Editing a nanobody against a nuclear transport factor 2 family protein

The target was a nuclear transport factor 2 family protein from Actinomycetes, with this sequence: MIDIADIVDRYAEVWNEVDADRRQKAVGELWASDGHYANVTEEYRGHSRIHEAIHEAYEDFVEKGFAFTVHNHQVNHNSVRITWHMVPAGGGDVAAVGTEFIVLGPDGLIESDYQFMDVDPTR

The binder began as this nanobody, numbered sequentially along its chain: EVQLQASGGGLVQPGGSLRLSCAASGIRFSAYIMSWYRQAPGKQREVVATIALNNITQYQDSVEGRFTISRDMAKNTVYLQMNSLKPEDTAVYFCNAVSLVDRRENYWGQGTQVTVSS

Here is the predicted structure of the unmutated complex.
């Protein structure tokens, strides 16, 4: 039986991981080899490209003292909706809120991952 | 065309103060996470201070309590107030803007030199 709560925890952990080798390994353990990640502006397909996206997020946010946390998740068959927060790593107010819509394969690997922003940061 | 223009650097004695400014055209700072970075000779560029949406701020440990990042939305400008300057603060300072939404938007200003010496 696929442990979706464990997948959600490990998913959040990869976006916070400061060590590039550990990030690369975790991507290979989480995504299907032909899986994808899409944010609002770019699509990344395959492990190498997905690691690129996570490395970019590390540089843009985590290196600057932020962390991503799971606020909640909801499961519908083989899909998972994760609501995440970006917060100061030492604690504090929420700086951003978003949603990931994830589709898992029968082996529990991520086949599709679509990001949505729940709060418009351009305001 | 997006442009970030950093200014306000100079030569200052230890214990002195400087205020750096980063003015933008082509973007509105309210939609971006703004940071000041610095790079000393022979060292890697490092983040010094960040101001996020809703004015949430983060500081490198070595400058916390001495430096303050702020922004003026009307002037579309981010500031770094640097107090109690030390020789180890000597570096080229750069401003940076990133968008949480559009990951292609990562902009850098030209550097401004800060030198702290007797």
């Amino acid at each position: 039986m696929i442990d979706i709560a464990d997948i959600v925890d490990r998913y959040a952990e990869v976006w916070n991981e400061v060590d590039a080798d550990r990030r690369q390994k975790a991507v290979g353990e989480l995504w299907a080899s032909d899986g994808h990640y899409a944010n609002v502006t770019e699509e990344y397909r395959g492990h190498s490209r997905i690691h690129e996206a996570i490395h970019e997020a590390y540089e843009d946010f985590v290196e600057k003292g932020f962390a991503f946390t799971v606020h909640n998740h909801q499961v519908n068959h083989n899909s998972v909706r994760i609501t995440w927060h970006m917060v100061p790593a030492g604690g504090g107010d929420v700086a951003a809120v978003g949603t990931e819509f994830i589709v898992l394969g029968p082996d529990g690997l991520i086949e599709s991952d679509y990001q949505f922003m729940d709060v418009d940061p351009t305001r | 065309e997006v442009q970030l223009q950093a200014s306000g650097g100079g030569l200052v004695q230890p214990g002195g103060s400087l205020r750096l400014s980063c003015a933008a055209s082509g973007i509105r700072f309210s939609a971006y996470i703004m940071s000041w970075y610095r790079q000393a000779p022979g060292k890697q560029r490092e983040v010094v201070a960040t101001i996020a949406l809703n004015n949430i701020t983060q500081y490198q440990d070595s400058v916390e309590g001495r430096f303050t990042i702020s922004r003026d939305m009307a002037k579309n400008t981010v500031y770094l107030q640097m107090n109690s300057l030390k020789p180890e603060d000597t570096a080229v300072y750069f401003c940076n803007a990133v968008s949480l939404v559009d990951r292609r938007e990562n902009y850098w200003g030209q550097g401004t030199q800060v030198t702290v010496s007797s």

All structures and effects on binding were computed from models of the complex and their interface scores, and none was measured.

The first variant carried Q58T in the binder's CDR2, where glutamine had rested against target G65, F66 and P88. It came out ahead in the prediction. Threonine kept those neighbors and added a hydrogen bond to the backbone of target K64, suggesting that a short side chain with a hydroxyl fitted close to this stretch of main chain. The variant became the template, the design on which further edits were made.

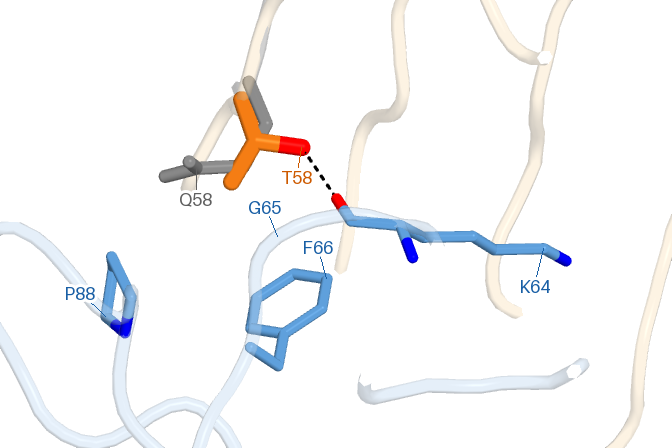
Q58T beside target K64, G65, F66 and P88, with the old side chain in gray, the new one in orange and target residues in blue. Each close-up shows one of several predicted models, with close polar atoms joined by dashes; the description keeps to bonds found in a majority of the models.

In I33V/L53M/N96F/R104P, the edits spanned all three CDRs. I33 had lain against target F61, L53 had grazed target A95, N96 had hydrogen-bonded to target K64, and R104 had touched target T41. The combination was predicted to impair binding severely and was dropped. No reliable placement on the target emerged. Phenylalanine cannot make asparagine's side-chain hydrogen bond, which may have mattered, but no edit could be singled out.

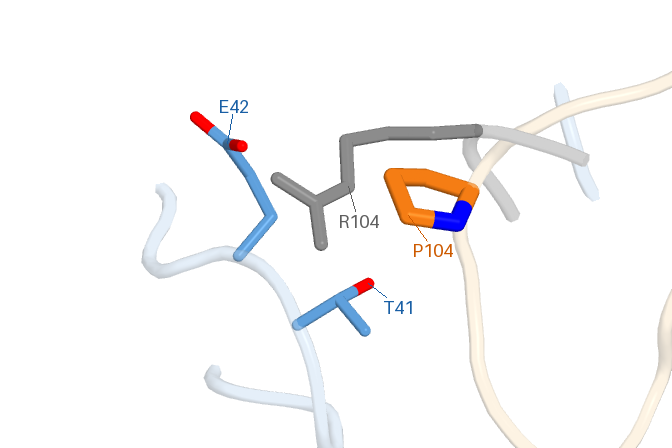
R104P near target T41 and E42, with the variant superimposed on the template's pose.

The variant S35Y/V101F/D102Y/R103F introduced aromatic rings into CDR1 and CDR3. In the template, S35 lightly touched target K64, V101 met target V40 and P121, D102 met target T41, and R103 leaned on target F61. These edits were computed to be strongly unfavorable, and the template stood. The model could not settle on a binding arrangement, perhaps because so much added bulk kept the surfaces apart.

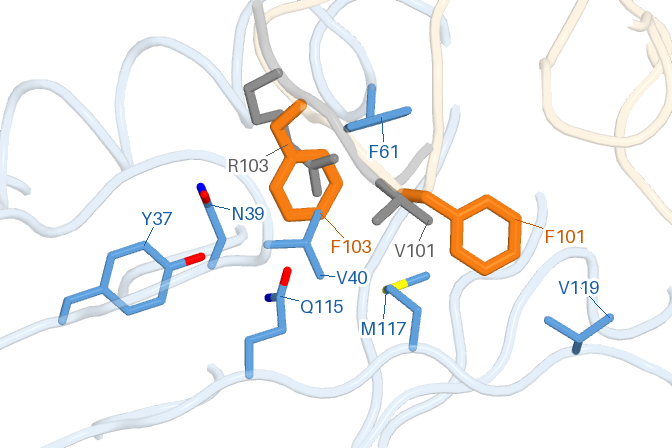
R103F and V101F among target residues including N39, V40, F61 and M117.

S35Q changed only the CDR1 serine at the edge of target K64. This variant fell far behind in the prediction and was set aside. It gave no trustworthy contacts to inspect, but the loss belonged to a single edit. Since glutamine is polar like serine, its greater length was the likelier problem.

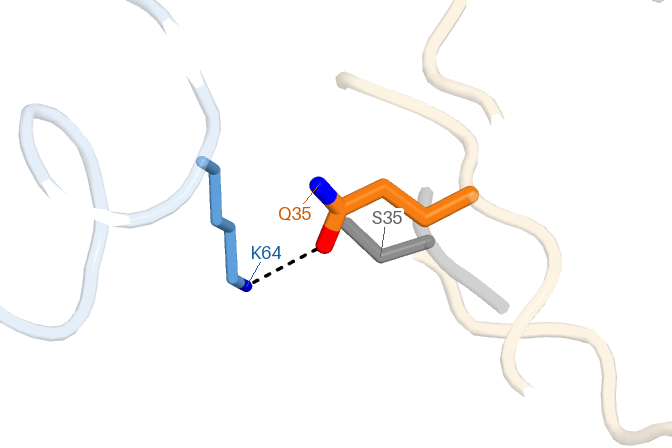
S35Q next to target K64.

R104L replaced the CDR3 arginine that lay against target T41. The edit was expected to reduce affinity, so arginine stayed. Leucine still touched target T41, leaving the difference unexplained by contacts. Arginine's positive charge may have suited a surface that included the acidic target E42.

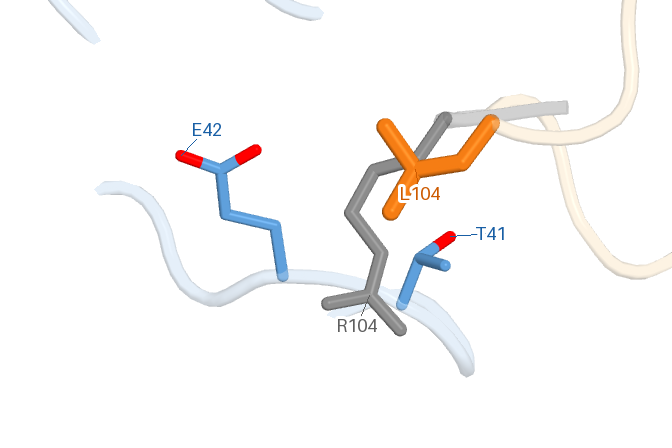
R104L beside target T41 and E42.

Next came N54K/T58R/S99D/L100P. N54 had no lasting partner, T58 bonded to the backbone of target K64, S99 skimmed target F61, and L100 rested on target F61 and A96. The variant was far inferior by the score and was not kept. K54 brushed target D120, R58 bonded to the backbone of target G65 instead, and D99 formed a salt bridge with target R123, while P100 kept target F61 but lost A96. Poorer packing or a proline-imposed change in CDR3 could have outweighed the new salt bridge.

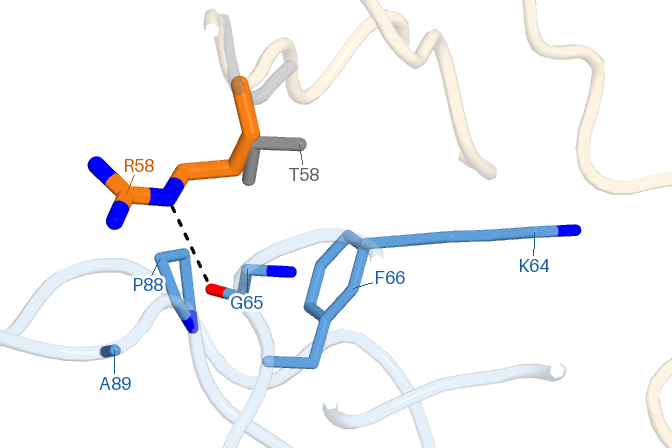
T58R with target K64, G65, F66, P88 and A89.

L100Y altered only the CDR3 leucine that touched target F61 and A96. It was predicted to impair binding, and leucine was retained. Tyrosine reached target M86 and A96 but no longer packed against F61. The larger, more polar side chain apparently traded a useful hydrophobic contact for a less useful one.

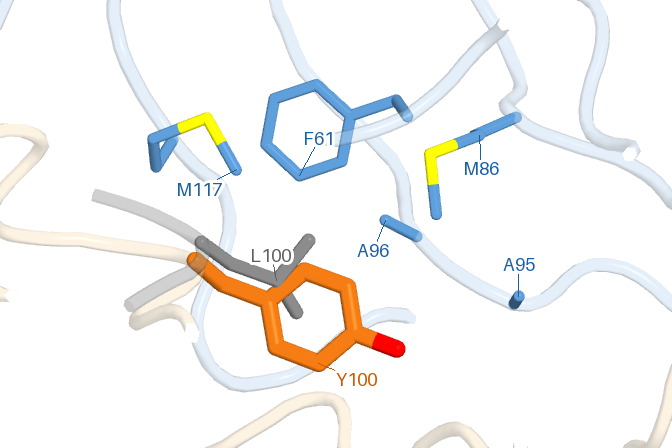
L100Y among target F61, M86, A95, A96 and M117.

Y32F/T58Q/V98A/R103P restored glutamine at position 58 alongside edits in CDR1 and CDR3. Y32 had made no consistent contact, T58 had bonded to the backbone of target K64, V98 had grazed target D60 and K64, and R103 had met target F61. The variant came out behind in the prediction, leaving the template unchanged. F32 stayed clear of the target, and Q58 bonded to the backbone of target G65 instead of K64. A98 packed against target D60, P103 met target E56, and the unedited N106 gained a hydrogen bond to target D60. Given the first variant's result, losing T58 plausibly contributed to the decline.

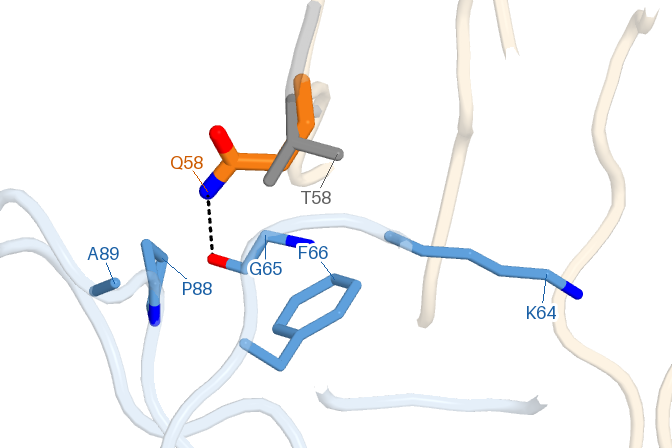
T58Q alongside target K64, G65, F66 and P88.

T50Q/V98W/V101K/R103M replaced a CDR2 threonine lying on target K64 and F66, together with CDR3 residues near target D60 and K64 (V98), V40 and P121 (V101), and F61 (R103). A large reduction in affinity was expected, and the edits were discarded. The complex was too uncertain to assign new contacts. Crowding around target K64 by glutamine and tryptophan was one possible cause.

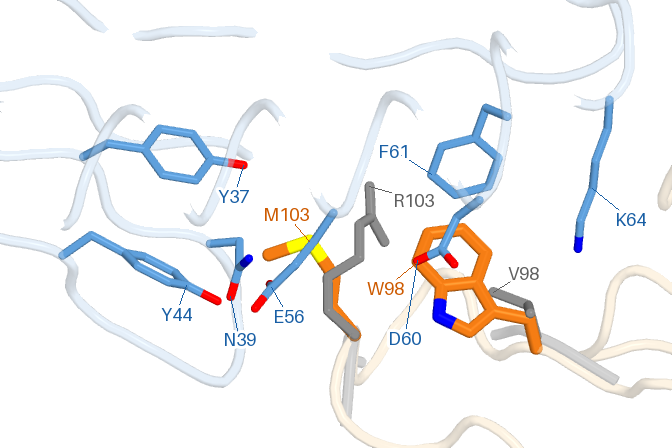
R103M and V98W, overlaid on the template's pose, near target E56, D60, F61 and K64.

T50S/L53I/I56V made conservative changes within CDR2. T50 had contacted target K64 and F66, L53 had just reached target A95, and I56 had sat against target P88, D93 and A95. Together the edits were predicted to improve binding, and all entered the template. S50 hydrogen-bonded to the backbone of target K64 while staying on F66, V56 kept isoleucine's partners, and I53 had no persistent contact. Elsewhere, binder S35 packed against target K64, binder Y37 hydrogen-bonded to that lysine, and N54 bonded to the backbone of target V94. Smaller side chains may have let this face settle closer, although the edits' separate contributions were unknown.

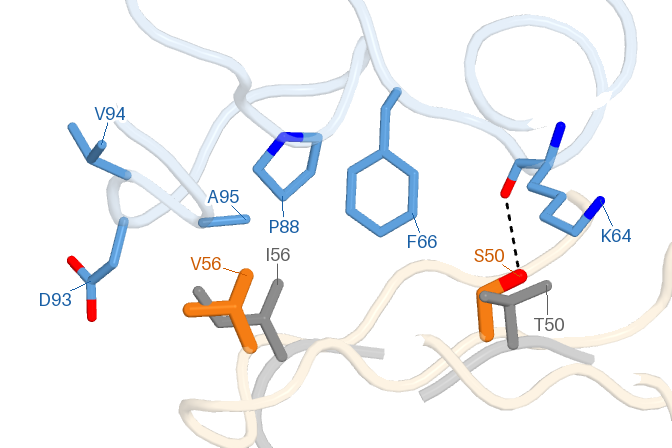
I56V and T50S with target K64, F66, P88, D93, V94 and A95.

On this template, S35Q/V56L/T58Y enlarged the serine touching target K64, the valine on target P88, D93 and A95, and the threonine on target G65 and F66. The result was computed to be highly unfavorable and was not carried forward. No dependable binding geometry was found. S35Q had done similar damage alone and might have sufficed here, so little could be learned about the other edits.

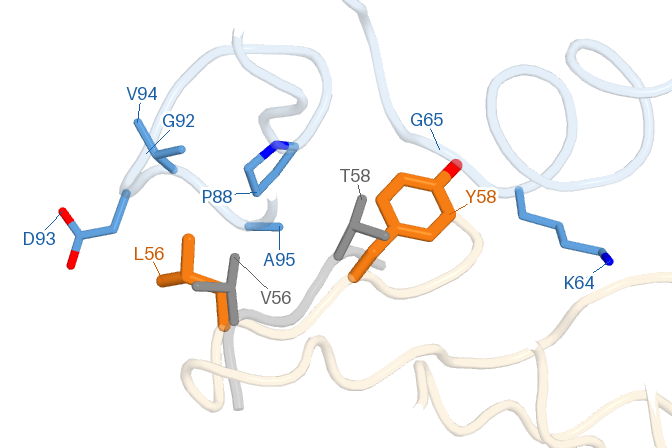
V56L and T58Y near target K64, G65, P88, D93 and A95.

T58Q was then made alone, at a threonine that now packed against target G65 and F66 without its earlier hydrogen bond. By the score, the variant was inferior, and T58 remained. Glutamine touched the same residues, so the contacts did not explain the difference. Threonine had now been preferred in two backgrounds, hinting that its compact shape mattered apart from the hydrogen bond.

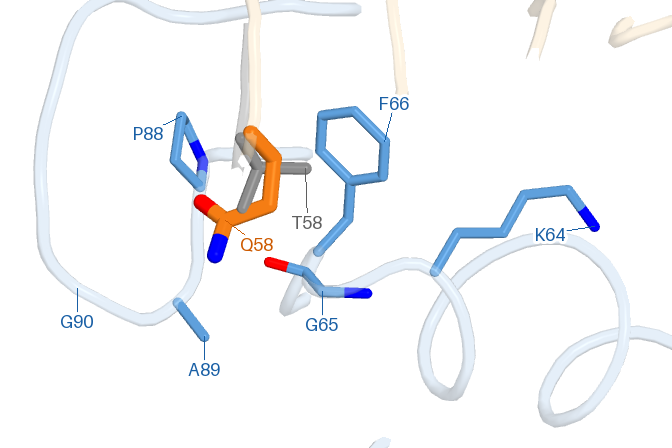
T58Q beside target K64, G65, F66, P88, A89 and G90.

In I33F/I53V/L100V, the outgoing I33 had packed against target F61 and F66, I53 had lacked a regular partner, and L100 had touched target F61. This variant came out far behind in the prediction and was rejected. F33 added target M86 to its neighbors, V53 remained unengaged, and V100 only grazed target M117. V101 gained a backbone hydrogen bond to target T41, but D102 lost its packing there, and target K64 lost both its hydrogen bond to binder Y37 and its packing with V98. A larger residue at 33 and a shorter one at 100 may together have shifted the binder.

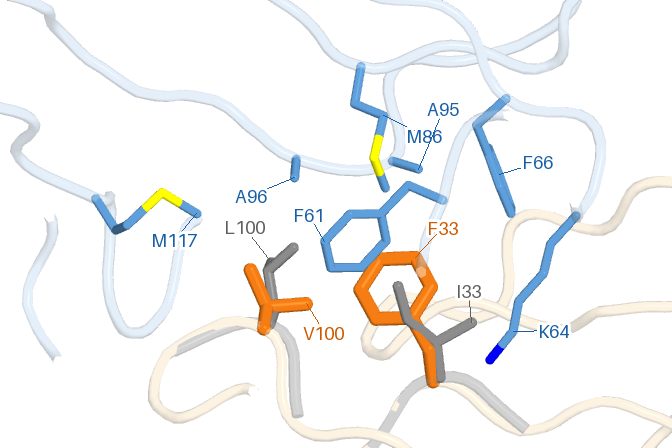
I33F and L100V among target F61, K64, F66, M86 and M117.

L100I exchanged the leucine on target F61 for its isomer. Predicted binding was essentially unchanged, and the template kept leucine. Isoleucine packed against target P121 instead. Contact with target F61 from this position therefore seemed dispensable, and tyrosine's earlier disadvantage may have owed more to its size or polarity.

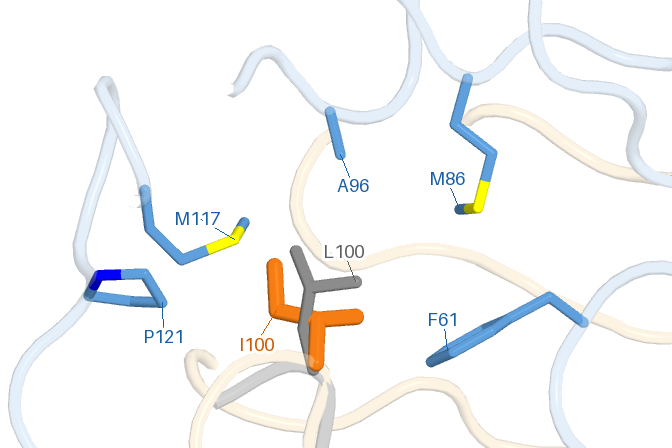
L100I with target F61, M86, A96, M117 and P121.

I53P/V98A/R103P/E105Q combined edits in CDR2 and CDR3. Neither I53 nor E105 had a stable contact, while V98 touched target K64. R103 packed against target A57 and F61, made backbone-mediated hydrogen bonds with target T41 and A53, and formed a salt bridge with target D60. The variant was expected to enhance affinity and became the template. P53 and Q105 remained unengaged, A98 met target D60, and P103 lay against target E56 and F61. The neighboring R104 gained a salt bridge to target E42 and packing against target E56. Proline may have held CDR3 in a shape that brought R104 into play. However, V98A/R103P had also appeared in an unfavorable variant containing T58Q, so any benefit could not be separated from the accompanying edits and template.

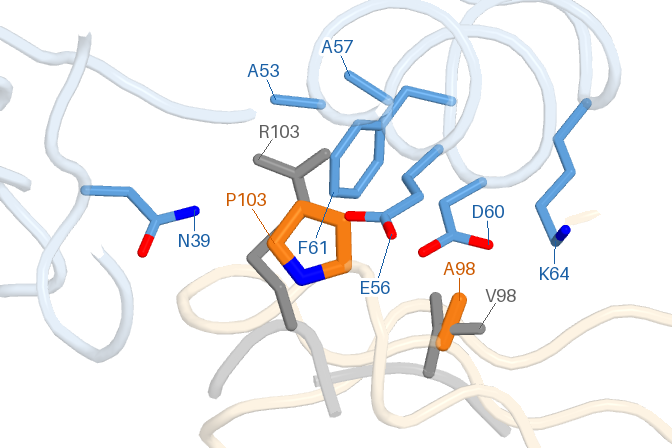
R103P and V98A near target E56, A57, D60, F61 and K64.

This design was the best overall and came out far ahead of the start, with a confidently predicted interface. It carried T50S/L53P/I56V/Q58T/V98A/R103P/E105Q, giving this sequence: EVQLQASGGGLVQPGGSLRLSCAASGIRFSAYIMSWYRQAPGKQREVVASIAPNNVTTYQDSVEGRFTISRDMAKNTVYLQMNSLKPEDTAVYFCNAASLVDPRQNYWGQGTQVTVSS

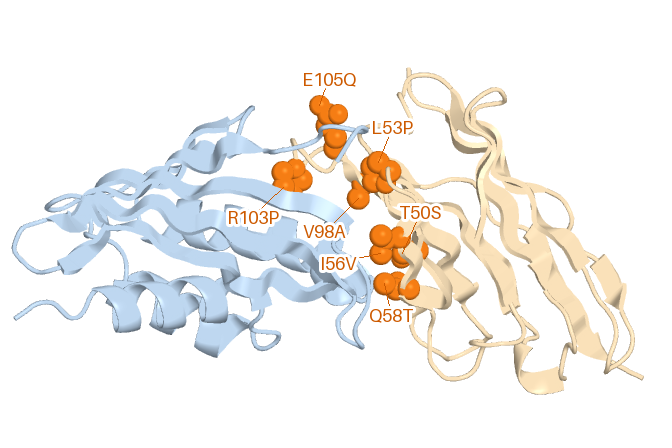
The whole final complex, with the target in pale blue, the binder in pale orange and side chains that differ from the start as orange spheres.

The predictions favored a binder that surrounded target K64 with closely fitting, mostly polar groups. Binder Y37 and N96 hydrogen-bonded to that lysine, S50 and T58 bonded to its backbone, and a small S35 sat alongside. Moderately sized aliphatic residues suited the nonpolar surfaces: I33 on target F61 and F66, V56 on target P88 and A95, V101 on target V40 and M117, and leucine or isoleucine at 100. In CDR3, compact A98 and P103 fitted along the target helix bearing E56 and D60, with a positive R104 facing target E42 and polar D102 and N106 bonding to target T41 and D60.

Single edits gave the clearest evidence on what to avoid, with the predictions disfavoring glutamine at binder position 35 or 58, tyrosine at 100 and leucine at 104. Combinations that added bulk near target F61 and K64 also fared poorly. Overall, the models preferred small side chains that could approach the target closely, and an added salt bridge or aromatic contact was no guarantee of better predicted binding.